Biochemist: The site is a mostly helical surface where greasy side chains lie among lysine, arginines and glutamates. How does a binder cover the greasy part without leaving those charges unpaired? Our target is an HPr family phosphocarrier protein from Candidatus Avisuccinivibrio stercorigallinarum: MQEFTFELSDPRGIHARPAGILSKFLSRFACDITIGAAEDDQVNAKHLLELMQLPLRQGDTLLMQFSGRDEVEAAEQTERFLSEHF

The starting binder is a nanobody: QVQLQESGGGLVQAGGSLRLSCAVSGSISSLNLMDWYRQAPGKQRELVASLFDDGITFYADSVKGRFTITRDNAKNTVYLQMNSLKPEDTAVYYCHAVRPLGRGGSDSYNYWGQGTQVTVSS

The two are predicted to dock like this:
């Protein structure tokens, strides 16, 4: 399993448009991918509606977890994508 | 099934341009994403450009402003226009595509081309 955290910089949080972009970006990976404020409140990061239901605010730290055969590549590419575009 | 075939690679001097093509067999409209990746010898594969099914594009910072991804649905082809090429752009370039399965988008098929070599001399 691979994991990392990132700080949400957008003052609007993860709205429909950023959620749609992220869920589509993640659809390239075969592994299971989850996101949430803590280990015990993770949702499926590939599922747009679950992403939009996260109770997030600007400055929140999010934990992403990757589990599956492509978990290393998925974590590396996603962390780069978030740093460059979020 | 979808098959991808790259073409247009080659040797070019620094500052030059190349246009890569990725011919898609099957329906290009069924794809969520079309991407270009590159891999230099001894390095990990790097996402270079993405084109989403709604027309949104993303580029790695290292190529932003120099590379452009486009598609032509009538020709079932995705392009990567590469301008102001640098020796650091030398790599095998791969076309990649994602087709979603079922509802929710949780599962998908990934398709890869064989790669085309781009070599930029100083």
């Amino acid at each position: 399993m691979q994991e990392f955290t990132f700080e949400l910089s957008d003052p609007r949080g993860i709205h429909a448009r950023p959620a749609g972009i992220l869920s589509k970006f993640l659809s390239r990976f075969a592994c299971d991918i989850t996101i949430g404020a803590a280990e015990d409140d993770q949702v499926n990061a590939k599922h747009l509606l679950e992403l939009m239901q996260l109770p997030l605010r600007q400055g929140d730290t999010l934990l992403m977890q990757f589990s599956g055969r492509d978990e290393v590549e998925a974590a590396e590419q996603t962390e780069r994508f978030l740093s460059e575009h979020f | 099934q979808v098959q991808l075939q790259e073409s247009g690679g080659g040797l070019v001097q620094a500052g030059g341009s190349l246009r890569l093509s990725c011919a898609v067999s099957g329906s290009i409209s069924s794809l969520n994403l079309m991407d270009w990746y590159r891999q230099a010898p001894g390095k990990q594969r790097e996402l270079v450009a993405s084109l989403f099914d709604d027309g949104i594009t993303f580029y790695a910072d290292s190529v932003k402003g120099r590379f452009t991804i486009t598609r032509d649905n009538a020709k079932n082809t995705v392009y990567l226009q590469m301008n102001s090429l640098k020796p650091e752009d030398t790599a095998v370039y791969y076309c990649h595509a994602v087709r979603p399965l079922g509802r929710g988008g949780s599962d998908s098929y990934n398709y890869w081309g064989q790669g085309t070599q781009v070599t930029v001399s100083s």

Structural biologist: Every structure and binding effect here, however plausible, is a prediction and not a measurement. Numbering runs sequentially along each chain, with no antibody scheme. Each mutant is compared with the parent sequence, meaning the best design so far.

Biochemist: Take F to W at position 52, in CDR2. The phenylalanine rests on the target's I21, K24 and F25. Which way does binding move?

Structural biologist: Sharply downward, in the prediction. No reliable binding pose emerges. The larger ring may be hard to accommodate among its present neighbours.

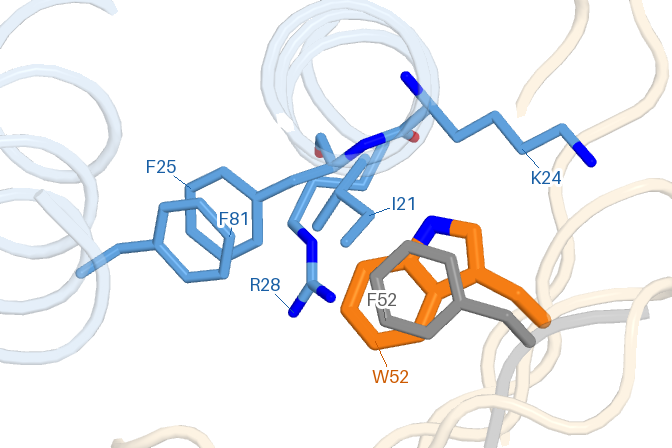
F to W at position 52 beside target I21, K24 and F25, with the old side chain gray, the new one orange and target residues blue. Only one of the repeated predictions is pictured each time, with dashes for its possible hydrogen bonds; the discussion ignores those that don't recur across predictions.

Biochemist: Consider L to F at position 33, S to A at 50 and Y to D at 59. L33 grazes the target's K24, F25, S27 and R28, S50 grazes R28, and Y59 makes a backbone hydrogen bond to H85. Would this mutant hold more firmly?

Structural biologist: No, it is predicted to hold far less firmly. Without a dependable pose, I can't divide the blame among added bulk, a lost hydroxyl and a new charge.

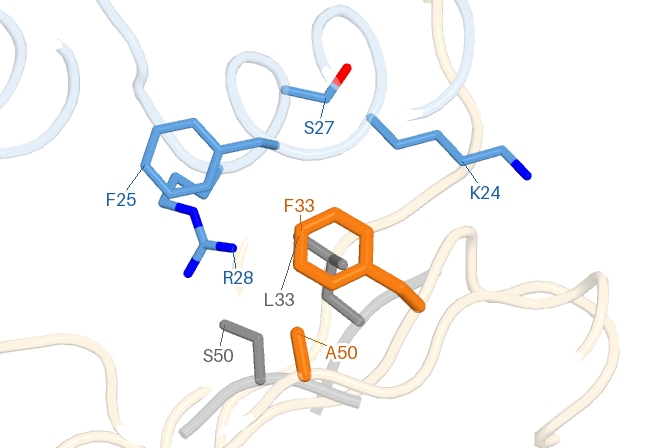
L to F at position 33 and S to A at 50, near target K24, F25, S27 and R28.

Biochemist: Is S to R at position 50, where the serine just brushes the target's R28, predicted to give a better binder?

Structural biologist: No, a much worse one, with no convincing placement. A long, positive side chain would probably crowd and repel R28.

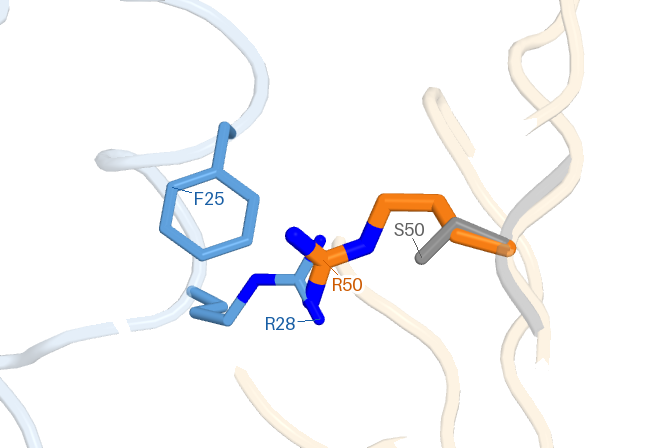
S to R at position 50, laid onto the parent's pose near target F25 and R28.

Biochemist: In CDR3, N110 lies against the target's R28 and hydrogen-bonds to its backbone. Would N to D at position 110 beat the parent sequence?

Structural biologist: Probably not; it is expected to fall far short, and its pose is uncertain. An acid near arginine sounds attractive, but aspartate lacks the amide that can donate a hydrogen bond to a backbone carbonyl, which may matter more.

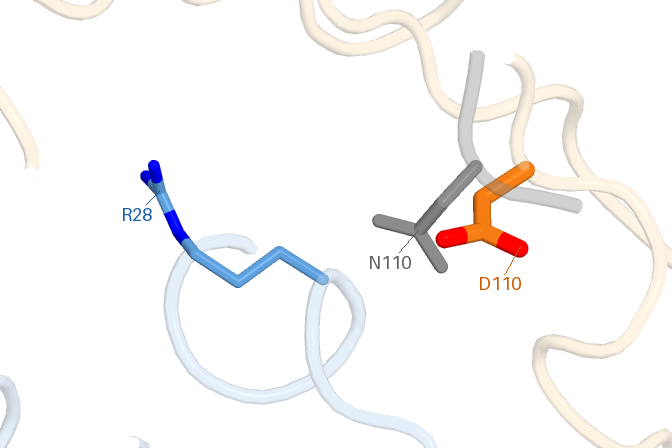
N to D at position 110, beside target R28.

Biochemist: What direction does binding take with S to A at position 106? That CDR3 serine only skims the target's N44 and K46.

Structural biologist: No real change is predicted, so the parent sequence stays. Alanine skims the same residues, suggesting the hydroxyl contributes little. Elsewhere, binder N32 gains a hydrogen bond to S27 and binder E46 a salt bridge with R80, without net benefit.

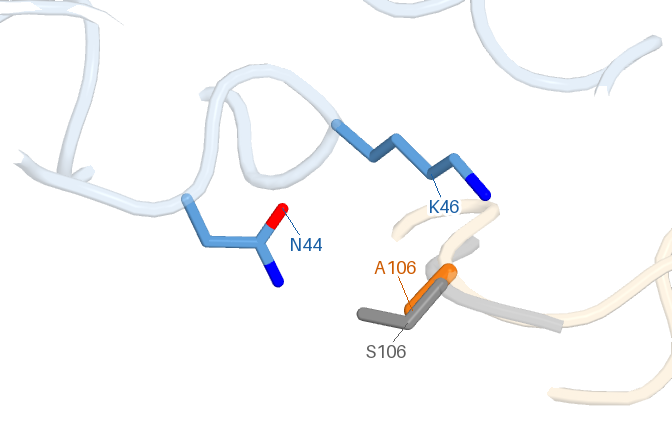
S to A at position 106, near target N44 and K46.

Biochemist: P100, also in CDR3, has no consistent contact with the target. Would P to I at position 100 give a firmer hold?

Structural biologist: Yes, a firmer hold is predicted, and this becomes the parent sequence. Isoleucine packs against the target's K24 and S27, probably exploiting the greasy stem of the lysine. Binder G104 gains a backbone-to-backbone hydrogen bond with H47, while binder Y37 lets go of Q77 and Y59 loses its bond to H85.

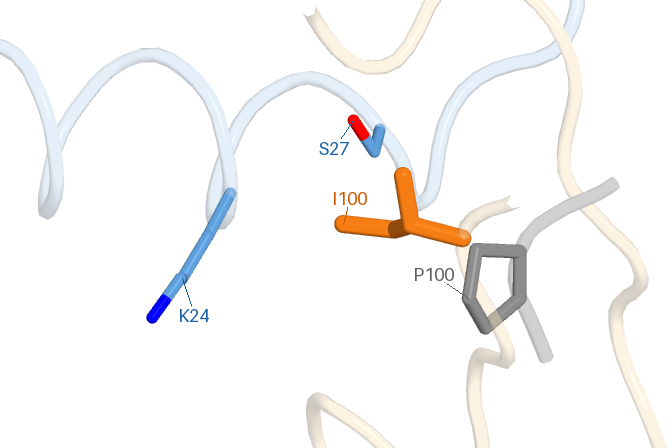
P to I at position 100, beside target K24 and S27.

Biochemist: Nearby, V98 sits against the target's S27 and R28. Does V to G at position 98 make the better binder?

Structural biologist: No, it is predicted to be far worse, with no trustworthy pose. Glycine removes the packing side chain and probably loosens the loop too.

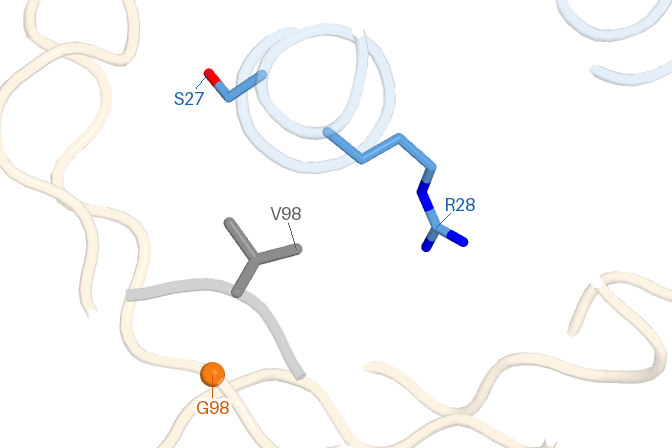
V to G at position 98, beside target S27 and R28.

Biochemist: Take S to N at position 50, F to I at 52 and G to W at 104. S50 brushes the target's R28, F52 now rests on I21 and K24, and G104 has its backbone bond to H47. Would this outdo the parent sequence?

Structural biologist: Probably not; the prediction puts it far behind and gives no clear pose. Replacing glycine could strain CDR3, but either CDR2 mutation might also be responsible.

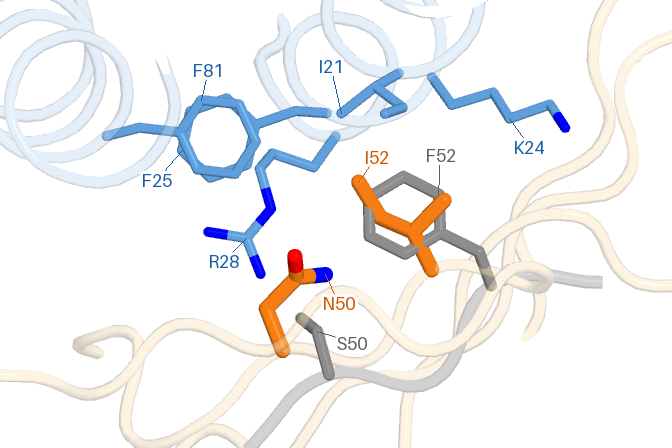
F to I at position 52 and S to N at 50, near target I21, K24, F25 and R28.

Biochemist: D35, in CDR1, forms a salt bridge with the target's R28. Where does D to S at position 35 send binding?

Structural biologist: Steeply downward, as modelled, and the complex has no well-defined arrangement. Serine is short and neutral, so R28 presumably loses its countercharge.

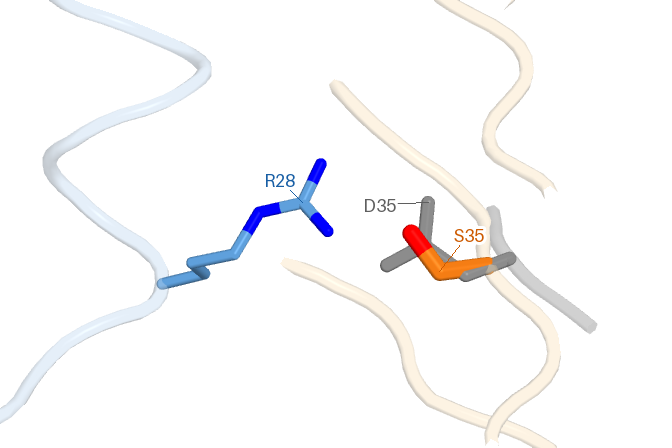
D to S at position 35, beside target R28.

Biochemist: Would F to V at position 52 grip more firmly? The ring currently contacts the target's I21 and K24.

Structural biologist: Yes, the predicted grip is firmer, and valine joins I100 in the parent sequence. It touches I21, K24 and F25. Binder N32, L33 and L47 settle onto K24, R28 and Q77 respectively, although Y37 loses its hydrogen bond to R28 and F58 leaves I21 and H85. The smaller side chain may let its neighbours repack.

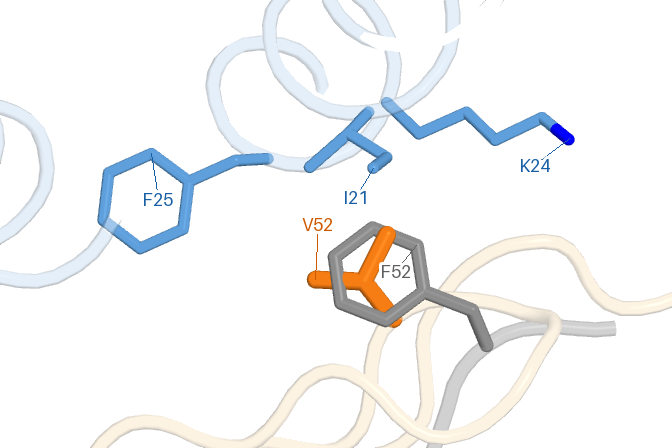
F to V at position 52, beside target I21, K24 and F25.

Biochemist: Consider V to W at position 52, Y to N at 59 and S to A at 106. V52 covers the target's I21, K24 and F25, Y59 now has a backbone hydrogen bond to R80, and S106 makes no lasting contact. Is this predicted to bind better?

Structural biologist: No, far worse, with no reliable pose. Alanine at 106 is neutral in the starting sequence, so I suspect the other mutations, though this mutant can't separate them.

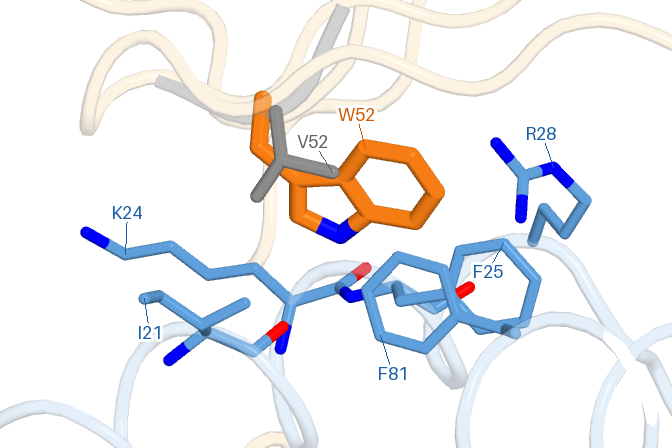
V to W at position 52, laid onto the parent's pose near target I21, K24 and F25.

Biochemist: What about N to V at position 32, L to Q at 33 and N to M at 110? N32 leans on the target's K24 and L33 on R28, while N110 now has no steady partner. Would it beat the parent sequence?

Structural biologist: Probably not; it is expected to trail badly, and no placement is convincing. Each mutation swaps polar and greasy character, and any could be the cause.

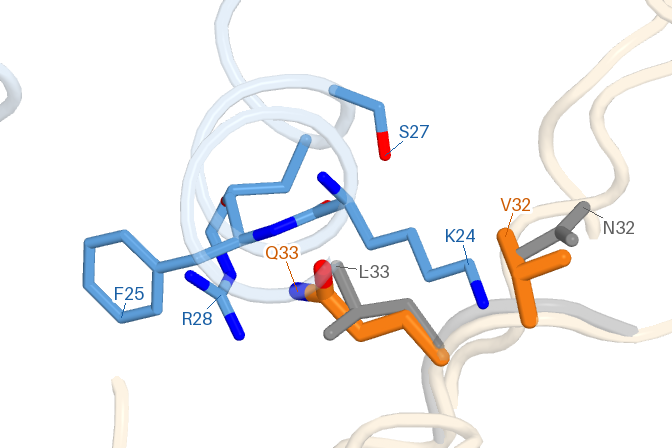
L to Q at position 33 and N to V at 32, laid onto the parent's pose near target K24, S27 and R28.

Biochemist: Take V to F at position 52, I to F at 56 and I to L at 100. V52 touches the target's I21, K24 and F25, I56 touches I21, F81 and H85, and I100 touches K24 and S27. Does binding shift?

Structural biologist: Downward in the prediction, though less drastically. Both rings keep their predecessors' partners, but leucine only grazes K24 and S27. Binder L33 gains packing on K24 and S108 a hydrogen bond to the S27 backbone, while N32 and D53 lose packing on K24 and L47 on Q77. Looser packing around the lysine may contribute, as may undoing the valine.

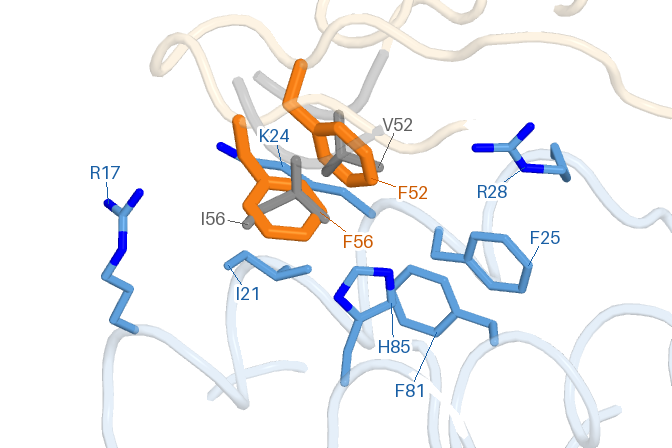
V to F at position 52 and I to F at 56, near target I21, K24, F25, F81 and H85.

Biochemist: Would V to W at position 52 alone, replacing the valine on the target's I21, K24 and F25, hold more firmly?

Structural biologist: No, far less firmly by prediction, without a settled pose. With these neighbours, tryptophan again seems hard to fit.

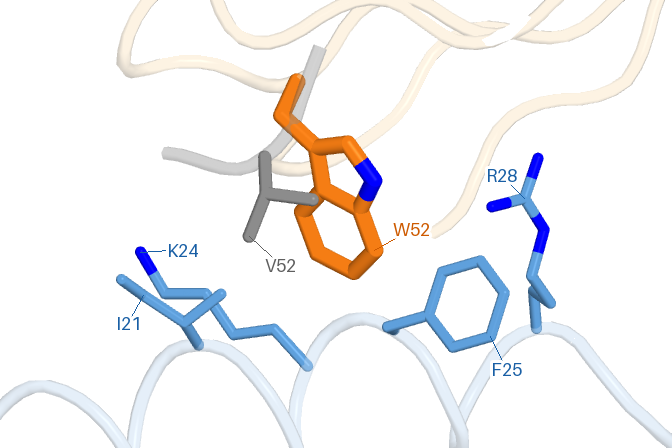
V to W at position 52, beside target I21, K24, F25 and R28.

Biochemist: And Y to N at position 59 alone, where tyrosine makes that backbone bond to the target's R80? Is that the better binder?

Structural biologist: No, it is predicted to be much worse. Asparagine makes only glancing contact with R80. A backbone bond needs no particular side chain, so the tyrosine may help indirectly, by positioning this strand in the current pose.

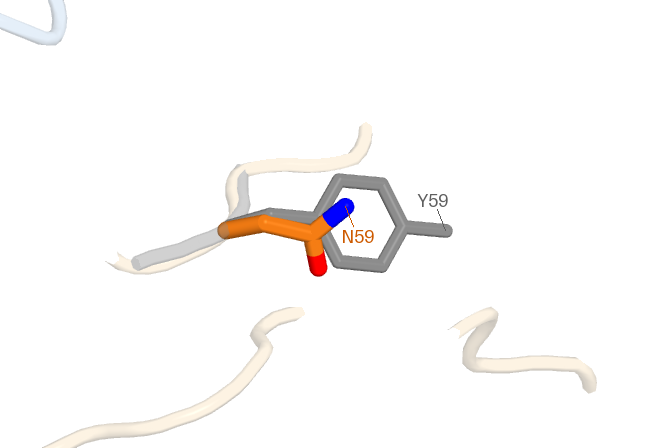
Y to N at position 59, with no target residue close enough to be drawn.

Biochemist: Consider I to E at position 56, F to Y at 58 and I to L at 100. I56 packs against the target's I21, F81 and H85, F58 against F25, Q77, R80, F81 and E84, and I100 against K24 and S27. Would this surpass the parent sequence?

Structural biologist: Probably not; it is predicted to fall well short, with no dependable pose. Burying glutamate against a greasy patch could be costly, but the other mutations may share the blame.

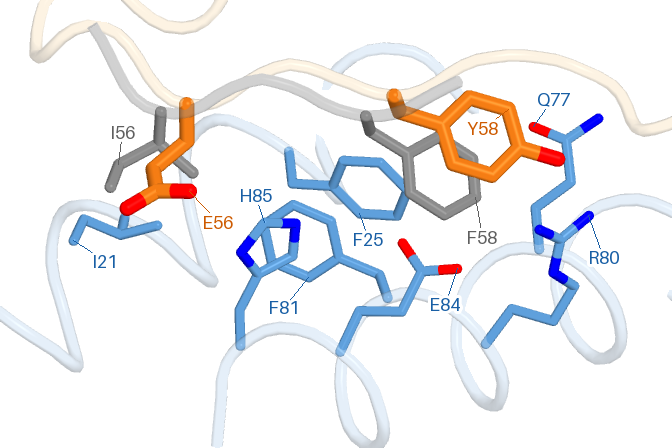
F to Y at position 58 and I to E at 56, near target I21, F25, F81 and H85.

Biochemist: Take L to I at position 33, V to W at 52 and Y to N at 59. L33 rests on the target's R28, V52 on I21, K24 and F25, and Y59 bonds through its backbone to R80. Which way does binding go?

Structural biologist: Upward: predicted binding improves, and all these mutations are kept. The pose shifts. I33 packs on K24, W52 covers I21, K24 and F25, and N59 brushes E84 and H85. Binder Y37 regains hydrogen bonds to R28 and Q77 and packs on Q77, while N32 leaves K24, L47 leaves Q77, and S50 loses a hydrogen bond to R28. W52 and N59 each fare badly alone, so isoleucine may permit an arrangement that suits them, but it is never tested by itself.

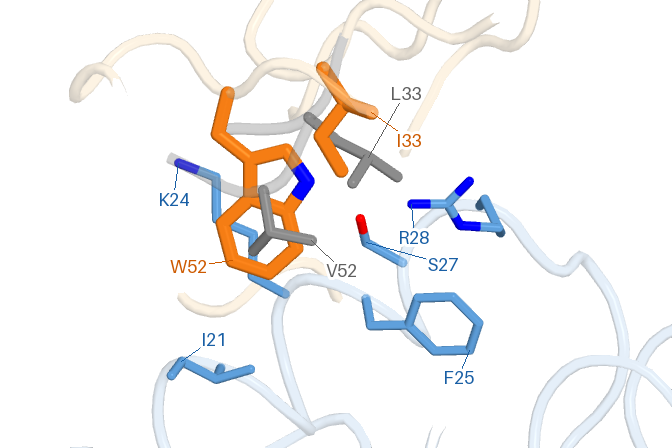
V to W at position 52 and L to I at 33, near target I21, K24, F25 and R28.

Biochemist: Which design is best overall?

Structural biologist: That last mutant, carrying I33, W52, N59 and I100. It is predicted to bind far better than the start, with a confidently modelled interface: QVQLQESGGGLVQAGGSLRLSCAVSGSISSLNIMDWYRQAPGKQRELVASLWDDGITFNADSVKGRFTITRDNAKNTVYLQMNSLKPEDTAVYYCHAVRILGRGGSDSYNYWGQGTQVTVSS

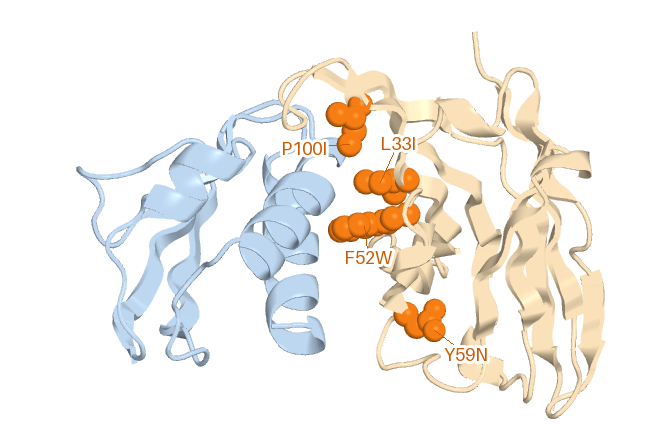
The whole final complex, with the target pale blue, the binder pale orange and side chains that differ from the start as orange spheres.

Biochemist: So what does this target want from a binder?

Structural biologist: The predictions favor greasy packing with charge partners close by. The target's R28 is met by an acid at binder position 35, valine at 98, a hydrogen bond from Y37 and an amide at 110 reaching its backbone. Its K24 takes isoleucines at 33 and 100 and a salt bridge from D53. Hydrophobic side chains at 52 and 58 cover I21, F25 and F81. In the final model, framework R45 and E46 also pair with the target's E73 and R80, though neither is tested by mutation.

The predictions argue against removing the charge at 35, glycine at 98, arginine at 50 and aspartate at 110. Positions 52 and 59 depend on context: they favor valine and tyrosine alongside L33, while tryptophan and asparagine come out ahead only in combination with I33.